The target is the rhodanese domain of mouse dual specificity protein phosphatase 8.

Target sequence: GPGGPLVIDSRSFVEYNSCHVLSSVNICCSKLVKRRLQQGKVTIAELIQPATRSQVDATEPQDVVVYDQSTRDASVLAADSFLSILLSKLDGCFDSVAILTGGFATFSSCFPGLCE

Starting minibinder sequence: GIVIYEAKSSKRSHRLAEKMAKHIRALGLKAVVLYNGGKPGKSVAVLVDAPADEIDDVKDFLQEFVEAANN

In silico complex, binder last:
């Protein structure tokens, strides 16, 4: 959609605050967030609402890209890993969901000017 | 509610407390920021109403937030 995809950083607060993809939204990797998402006590929309105000008003489906520190292939993730659970929940909410292959480690190496 | 953060009042601790409460509320939990135990003055606290089995995870969540703020 307009303005490009929504980019989600699924790393810890410390990792995100240190350096992250420009304009990305952090969904903190924590046991609390993971458990509440799994139990349906919180939704993706609720977790990202403050950061996506203008995008929430859009009438068209939005593409999402999500990343962690280093995952290259989501198919080999443990089923109970945070990224695996997050991808499952995102797939129910968005028209297209993908990962940044190799995570922040690869992205920052290739595109340091797009990190802040 | 359970006190999960408490600090001496400052511009920084007030801002941090409000951000903590905001992030906790975004998870669907009730949180309140109290200034000086409900009176103006010397301390700020964040209280959370959460199931007993989630309280430790709430504390862990906020400890990472504090660590990030110190960097």
């Amino acid at each position: 959609g307009p303005g490009g995809p929504l980019v989600i950083d699924s790393r810890s607060f410390v990792e995100y605050n240190s350096c992250h993809v420009l304009s990305s939204v952090n969904i903190c990797c924590s046991k609390l967030v993971k458990r509440r998402l799994q139990q349906g006590k919180v939704t993706i929309a609720e977790l990202i609402q403050p950061a996506t105000r203008s995008q929430v008003d859009a009438t068209e489906p939005q593409d999402v890209v999500v990343y962690d520190q280093s995952t290259r292939d989501a198919s080999v993730l443990a089923a109970d890993s945070f990224l695996s659970i997050l991808l499952s929940k995102l797939d129910g909410c968005f028209d297209s969901v993908a990962i940044l292959t190799g995570g922040f480690a690869t992205f920052s190496s290739c595109f340091p000017g797009l990190c802040e | 509610g359970i006190v999960i953060y408490e600090a001496k009042s400052s511009k920084r601790s007030h801002r941090l407390a409000e951000k903590m409460a905001k992030h906790i509320r975004a998870l669907g939990l009730k949180a309140v920021v109290l200034y000086n135990g409900g009176k103006p003055g010397k301390s700020v606290a964040v209280l959370v109403d959460a199931p007993a089995d989630e309280i430790d995870d709430v504390k862990d969540f906020l400890q990472e937030f504090v660590e990030a703020a110190n960097n």

All structures and outcomes here are computed predictions rather than measurements, and real binding may differ.

## Mutant 1: Ser10 and Ala26

With p.Ser10Asn/p.Ala26Lys, the binder is expected to bind less tightly than the starting design, which remains the incumbent. In the binder's first helix, Ala26 only grazes target Val42, Glu46 and Leu47. The longer lysine rests against target Leu47 and Pro50 and hydrogen-bonds to the Leu47 backbone. Binder loop position 10 has no lasting contact as either serine or asparagine. The added contacts do not explain the decline, and neither mutation can be blamed individually.

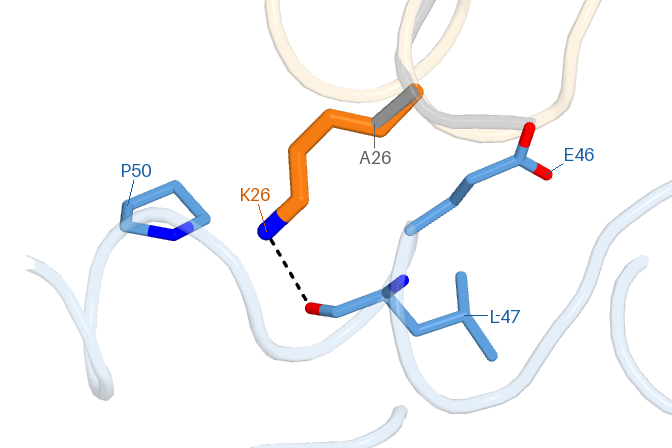
The p.Ala26Lys site, with the old side chain in gray, the new one in orange, and target Glu46, Leu47 and Pro50 in blue. Dashes in these pictures mark polar contacts in a single prediction; the discussion ignores those that don't recur across predictions.

## Mutant 2: Lys22 and Leu27

Engineered into the incumbent, p.Lys22Ile/p.Leu27Tyr is predicted to loosen binding greatly. Both positions lie in the binder's first helix. Lys22 hardly reaches target Pro50, but Leu27 nestles against hydrophobic target Leu32 and Val33 while its backbone hydrogen-bonds to target Arg36. The mutant cannot be placed reliably on the target, so its new contacts are unknown, and either mutation or their combination could be responsible.

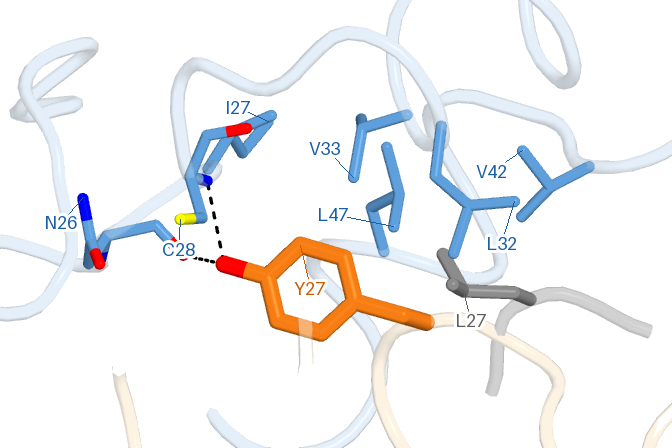
The p.Leu27Tyr site with target Cys28, Leu32, Val33, Val42 and Leu47.

## Mutant 3: Glu54 and Asp57

The p.Glu54Asp/p.Asp57Thr mutant's affinity is estimated to be far lower than the incumbent's. Binder Glu54, in a loop, forms a salt bridge with target Arg36, and binder Asp57, in the second helix, forms another with target Arg35. Aspartate keeps the charge at 54 but shortens its reach, while threonine removes the charge at 57. Weaker pairing with the arginines is a plausible cause, though there is no dependable model of the mutant complex to confirm it.

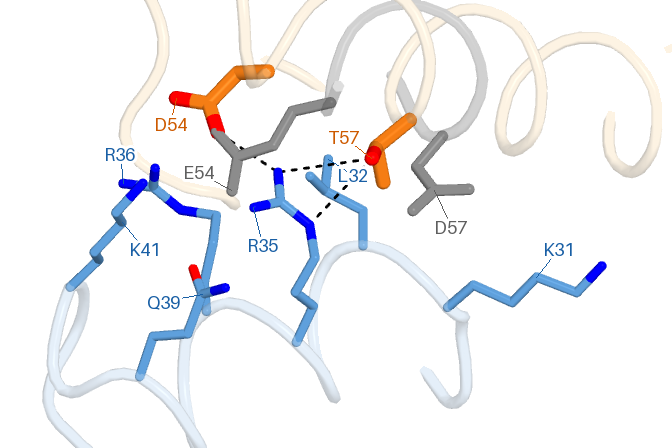
The p.Glu54Asp/p.Asp57Thr sites with target Lys31, Leu32, Arg35 and Arg36.

## Mutant 4: Leu29, Glu54 and Glu64

With p.Leu29Ile/p.Glu54Arg/p.Glu64Asp, the binder is expected to bind much less tightly. In the incumbent, Leu29 leans on target Arg36, Glu54 pairs with that same arginine, and Glu64 skims the target surface around Phe13. The mutant's placement is uncertain. Arginine at 54 would bring a positive charge beside target Arg35 and Arg36, which suggests repulsion, but the other mutations may also contribute.

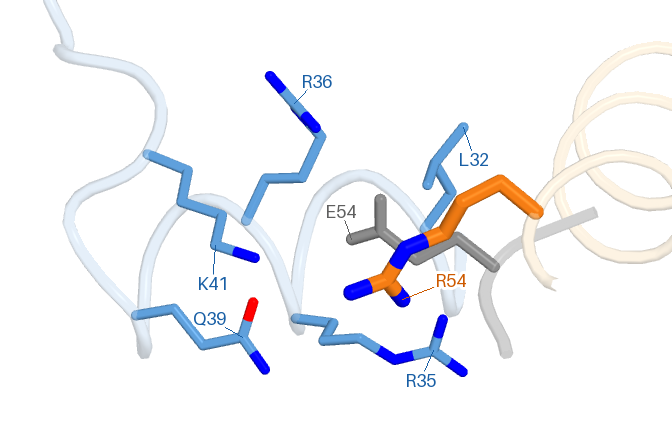
The p.Glu54Arg site with target Leu32, Arg35, Arg36, Gln39 and Lys41.

## Mutant 5: Ile4 and Ala26

Introduced into the incumbent, p.Ile4Val/p.Ala26Lys is predicted to tighten binding, and both mutations are carried forward. Position 4, in the binder's first strand, makes no persistent target contact, and this time Lys26 only brushes target Val42, Glu46, Leu47 and Gln49. Elsewhere, binder Glu64 settles against target Val14 and hydrogen-bonds to its backbone, while binder His23 and Phe61 lose contact with target Phe13.

The same lysine appears in mutant 1 with the opposite outcome, so the accompanying mutation evidently matters. Valine may subtly adjust how the binder's fold presents its helices.

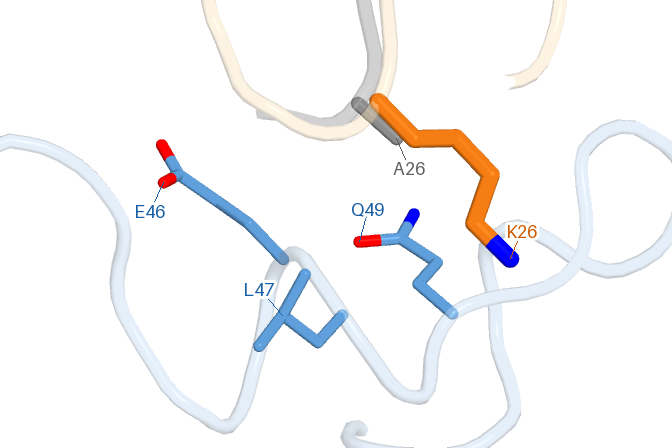
The p.Ala26Lys site with target Glu46, Leu47 and Gln49.

## Mutant 6: Asn36

The affinity of p.Asn36Asp is estimated to fall far below the new incumbent's. This binder loop position has no stable target contact before or after. Elsewhere, binder Glu64 stops packing against target Val14, and binder Lys19 meets target Phe13. These shifts do not readily explain so large a loss.

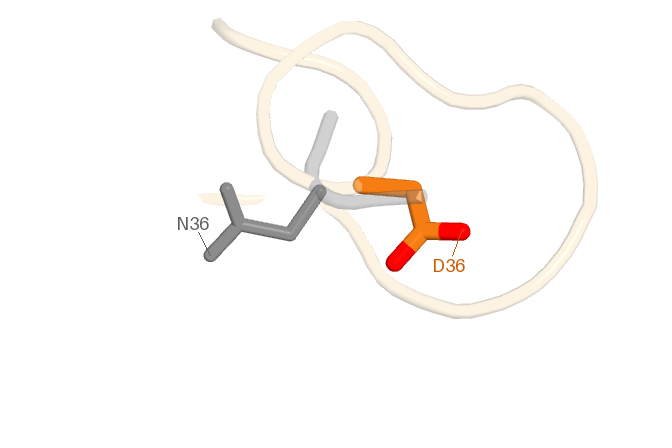
The p.Asn36Asp site, with no target residue close enough to draw.

## Mutant 7: Glu64

With p.Glu64Arg, binding is expected to be much weaker. Glu64, in the binder's second helix, hydrogen-bonds to the backbone of target Phe13 and Val14 and lies against Val14. Arginine makes only glancing contact with them, and the return of binder His23 and Phe61 to target Phe13 does not compensate. A carboxylate can accept hydrogen bonds from backbone NH groups, whereas arginine's side chain is a donor. The likely problem is that it gives up those bonds without offering close packing in exchange.

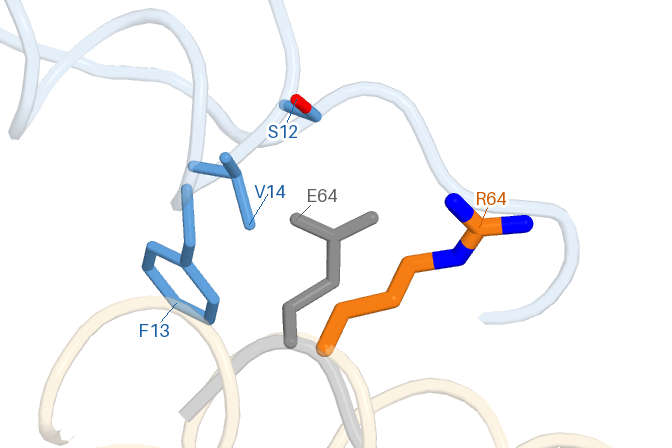
The p.Glu64Arg site with target Ser12, Phe13 and Val14.

## Mutant 8: Phe61 and Glu64

Built into the incumbent, p.Phe61Trp/p.Glu64Val is predicted to loosen binding sharply. Binder Phe61, in the second helix, fits against a nonpolar patch of target Cys28, Leu32 and Val33. Tryptophan may be too bulky there, and the small valine cannot reproduce the hydrogen bonds of binder Glu64. Both ideas are inferences, since no convincing bound arrangement emerges for the mutant.

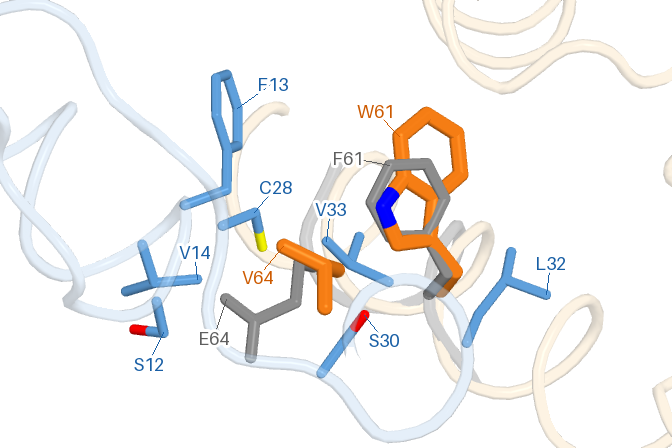
The p.Phe61Trp/p.Glu64Val mutant overlaid on the incumbent's pose, with target Phe13, Val14, Cys28, Leu32 and Val33.

## Mutant 9: Leu27 and Phe65

The p.Leu27Tyr/p.Phe65Leu mutant's affinity is estimated to be close to that of the incumbent, which stays. Binder Tyr27 gives up target Leu32, keeps Val33 and Arg36, reaches Leu47 and hydrogen-bonds to the Cys28 backbone. Binder Leu65 touches target Phe13 as phenylalanine does, while binder Glu64 loses its hold on target Val14. Gains and losses may cancel. Tyrosine can thus be accommodated at 27, which points to p.Lys22Ile or the different background as the trouble in mutant 2.

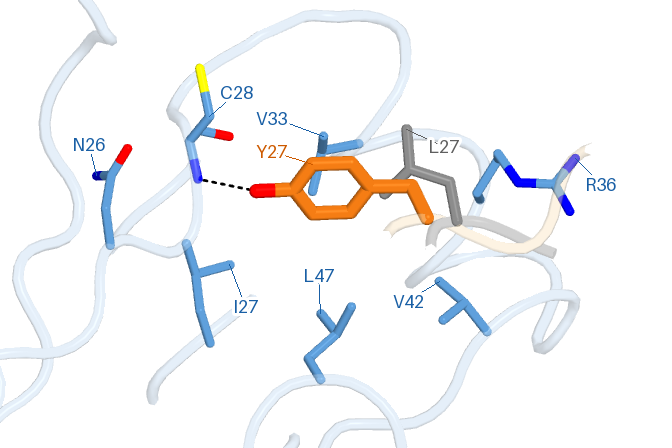
The p.Leu27Tyr site with target Cys28, Val33, Arg36 and Leu47.

## Mutant 10: Arg25, Val32 and Leu47

With p.Arg25Glu/p.Val32Ile/p.Leu47Glu, the binder is expected to bind more tightly, and it becomes the incumbent. These positions lie in the binder's first helix, second strand and third strand, respectively. None holds a target contact before or after, so contacts do not explain the gain. A more negative binder might suit a site rich in lysine and arginine, although mutant 6 warns that added negative charge is not always helpful. An effect on the fold is also possible, and no single mutation can take the credit.

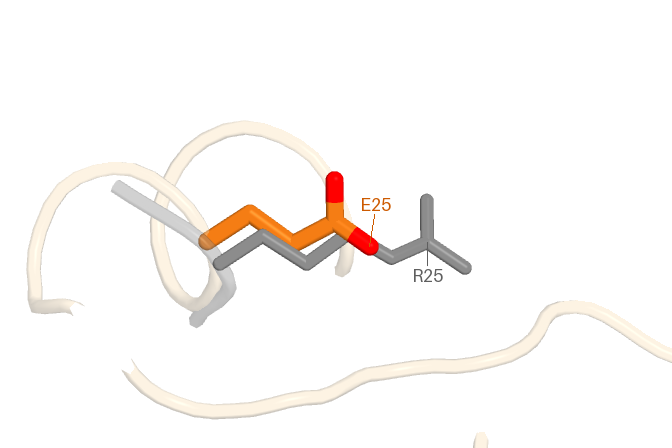
The p.Arg25Glu site, with no target residue near enough to show.

## Mutant 11: Asp57 and Glu64

Engineered into the incumbent, p.Asp57Gln/p.Glu64Ile is predicted to weaken binding greatly. Binder Asp57 lies against target Lys31 and Leu32 and forms a salt bridge with Arg35, while binder Glu64 hydrogen-bonds to the target Val14 backbone. Glutamine lacks the charge for the former bond, and isoleucine lacks the polar group for the latter. The mutant has no trustworthy placement, but removing both anchors from the second helix could account for the loss.

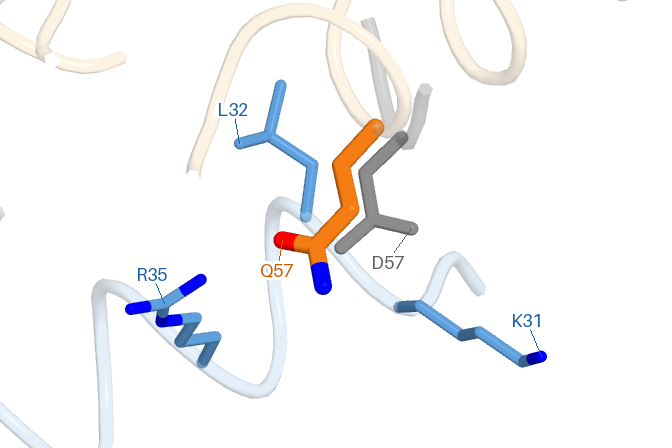
The p.Asp57Gln site with target Lys31, Leu32 and Arg35.

## Mutant 12: Tyr5

The p.Tyr5Ala mutant's affinity is estimated to be higher than the incumbent's, and the mutation is kept. Neither residue at this position in the binder's first strand steadily touches the target. The first helix nevertheless gains contacts: binder Leu16 meets target Phe13 and Asn17, and binder Lys19 hydrogen-bonds to that asparagine. In the second helix, Phe61 releases target Val33 and Phe65 releases target Phe13. Removing the large ring may let the helices settle differently, a benefit that would be indirect.

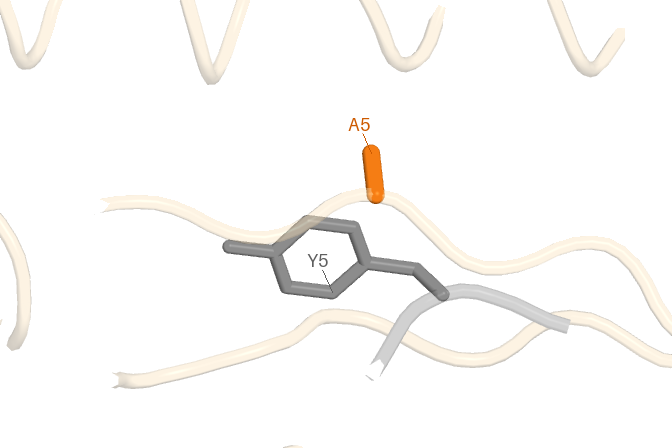
The p.Tyr5Ala site, with no target residue within drawing range.

## Mutant 13: Arg12, Lys22 and Phe61

With p.Arg12Leu/p.Lys22Thr/p.Phe61Thr, the binder is expected to bind far less tightly. Binder positions 12 and 22 lose only faint contacts, with target Asn17 and Ala51 respectively. Binder Phe61, however, presses against target Cys28, Ser30 and Leu32, and threonine scarcely reaches the last two. Binder His23 also comes away from target Phe13 and Asn26. Loss of the aromatic ring is the most apparent explanation, although it is not tested alone.

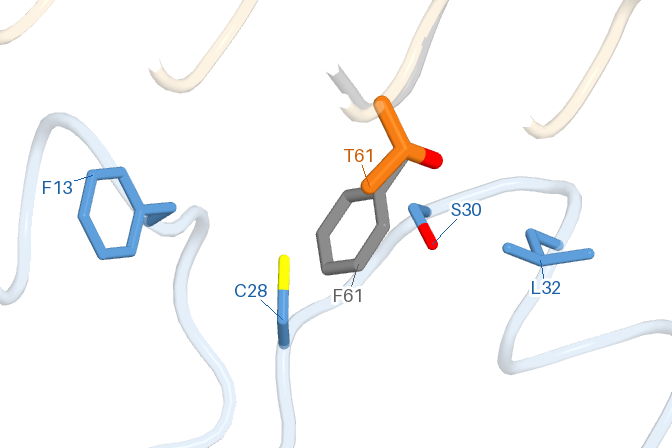
The p.Phe61Thr site with target Phe13, Cys28, Ser30 and Leu32.

## Mutant 14: Lys19

Placed in the incumbent, p.Lys19Ala is predicted to preserve binding, and it is not carried forward. Alanine, in the binder's first helix, keeps the contact with target Phe13 but loses lysine's hydrogen bond to target Asn17. That bond apparently adds little, perhaps because water can satisfy both partners about as well.

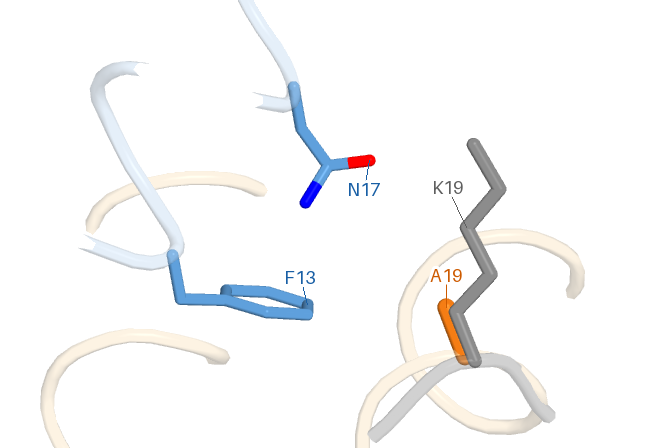
The p.Lys19Ala site with target Phe13 and Asn17.

## Mutant 15: Leu27, Glu64 and Glu67

The estimated affinity of p.Leu27Tyr/p.Glu64Phe/p.Glu67Met is similar to that of the incumbent, which is retained. Binder Tyr27 keeps target Leu32 and Val33 and adds Leu47, and binder Met67 touches target Val14 as glutamate does. Binder Phe64 forfeits the backbone hydrogen bonds but covers target Ser12, Phe13 and Val14, while binder Asp53 and Glu54 gain salt bridges with target Lys41. The hydrogen bonds at 64 thus seem replaceable in this combination, possibly by aromatic packing.

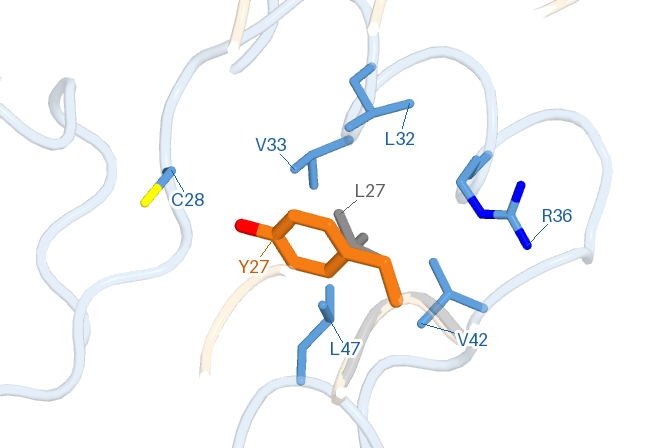
The p.Leu27Tyr site with target Leu32, Val33, Arg36 and Leu47.

## Mutant 16: Leu16 and Glu54

With p.Leu16Phe/p.Glu54Ile, the binder is expected to bind about as tightly, so the incumbent stands. Binder Phe16 retains leucine's contacts with target Phe13 and Asn17. Binder Ile54 loses the salt bridge to target Arg36 but sits against target Leu32 and Arg35, and the backbone of binder Asp53 gains a hydrogen bond to the latter. An acid at 54 is therefore dispensable here, perhaps because these contacts make up for it.

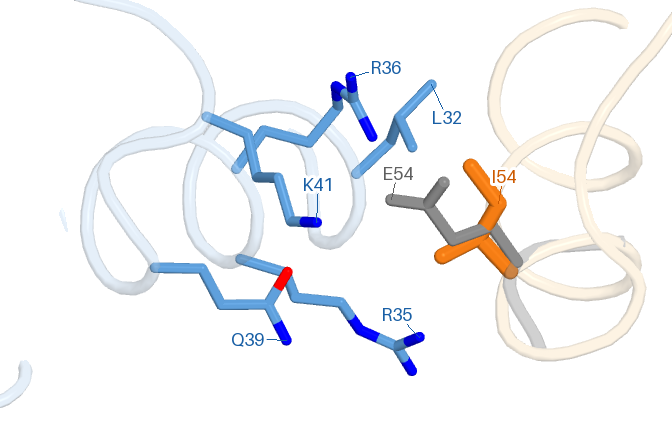
The p.Glu54Ile site with target Leu32, Arg35 and Arg36.

## Mutant 17: Leu16, Asp57 and Ala68

Added to the incumbent, p.Leu16Ile/p.Asp57Tyr/p.Ala68Leu is predicted to leave binding about unchanged, and it is not adopted. Binder Ile16 keeps target Phe13 but loses Asn17, which the larger binder Leu68 now reaches. Binder Tyr57 still lies along target Lys31, Leu32 and Arg35 but cannot form aspartate's salt bridge. Binder Asp53 pairs with target Arg35 instead, suggesting that a nearby acid can take over the role.

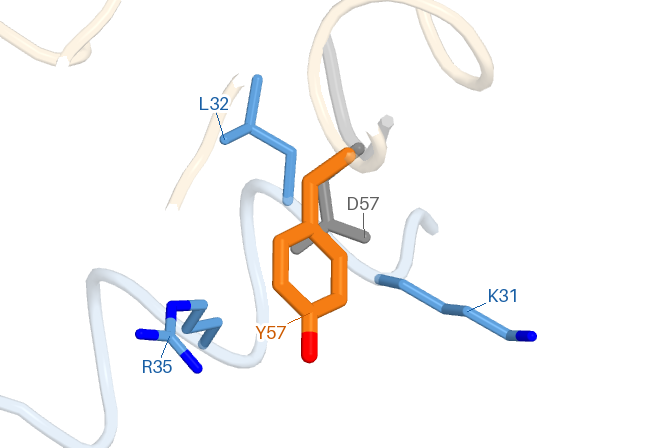
The p.Asp57Tyr site with target Lys31, Leu32 and Arg35.

## The final design and the target's preferences

The best design overall is mutant 12, which carries p.Ile4Val/p.Tyr5Ala/p.Arg25Glu/p.Ala26Lys/p.Val32Ile/p.Leu47Glu. It is predicted to bind far better than the starting design, and its interface is modelled with confidence.

Final sequence: GIVVAEAKSSKRSHRLAEKMAKHIEKLGLKAIVLYNGGKPGKSVAVEVDAPADEIDDVKDFLQEFVEAANN

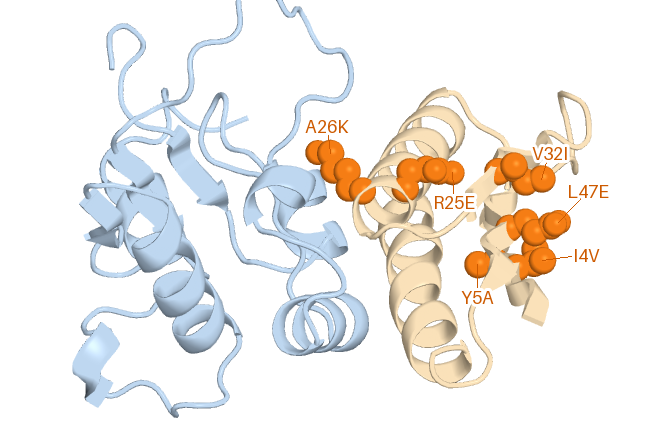
The whole final complex, with the target in pale blue, the binder in pale orange and the side chains that differ from the start as orange spheres.

Of the mutated binder residues, only Lys26 contacts the target in the final model, resting on target Leu47 and hydrogen-bonding to the target Gln49 backbone. The predictions therefore favor keeping the central contacts while adjusting the scaffold behind them, most clearly with alanine in place of binder Tyr5.

At the interface, they favor substantial hydrophobic side chains against target Cys28, Leu32 and Val33: phenylalanine at binder position 61 and leucine at 27, supported by Val58, with tyrosine tolerated at 27 in some combinations. Target Phe13 is surrounded by binder Leu16, Lys19, Met20, His23 and Ala68, where other nonpolar residues are accepted at 16, 19 and 68. Binder position 64 appears to need a side chain that engages target Phe13 and Val14, through glutamate's hydrogen bonds or possibly phenylalanine's ring. Target Lys31, Arg35 and Arg36 are matched by binder Asp60, Asp57 and Glu54, respectively, and the acids at 54 and 57 are replaced without predicted cost only where other contacts appear.

The predictions argue most directly against arginine at binder position 64 and aspartate at 36. From combined mutations, and so with less certainty, they also disfavor threonine or tryptophan at 61, a positive charge at 54, and changing two of the acids at 54, 57 and 64 at once.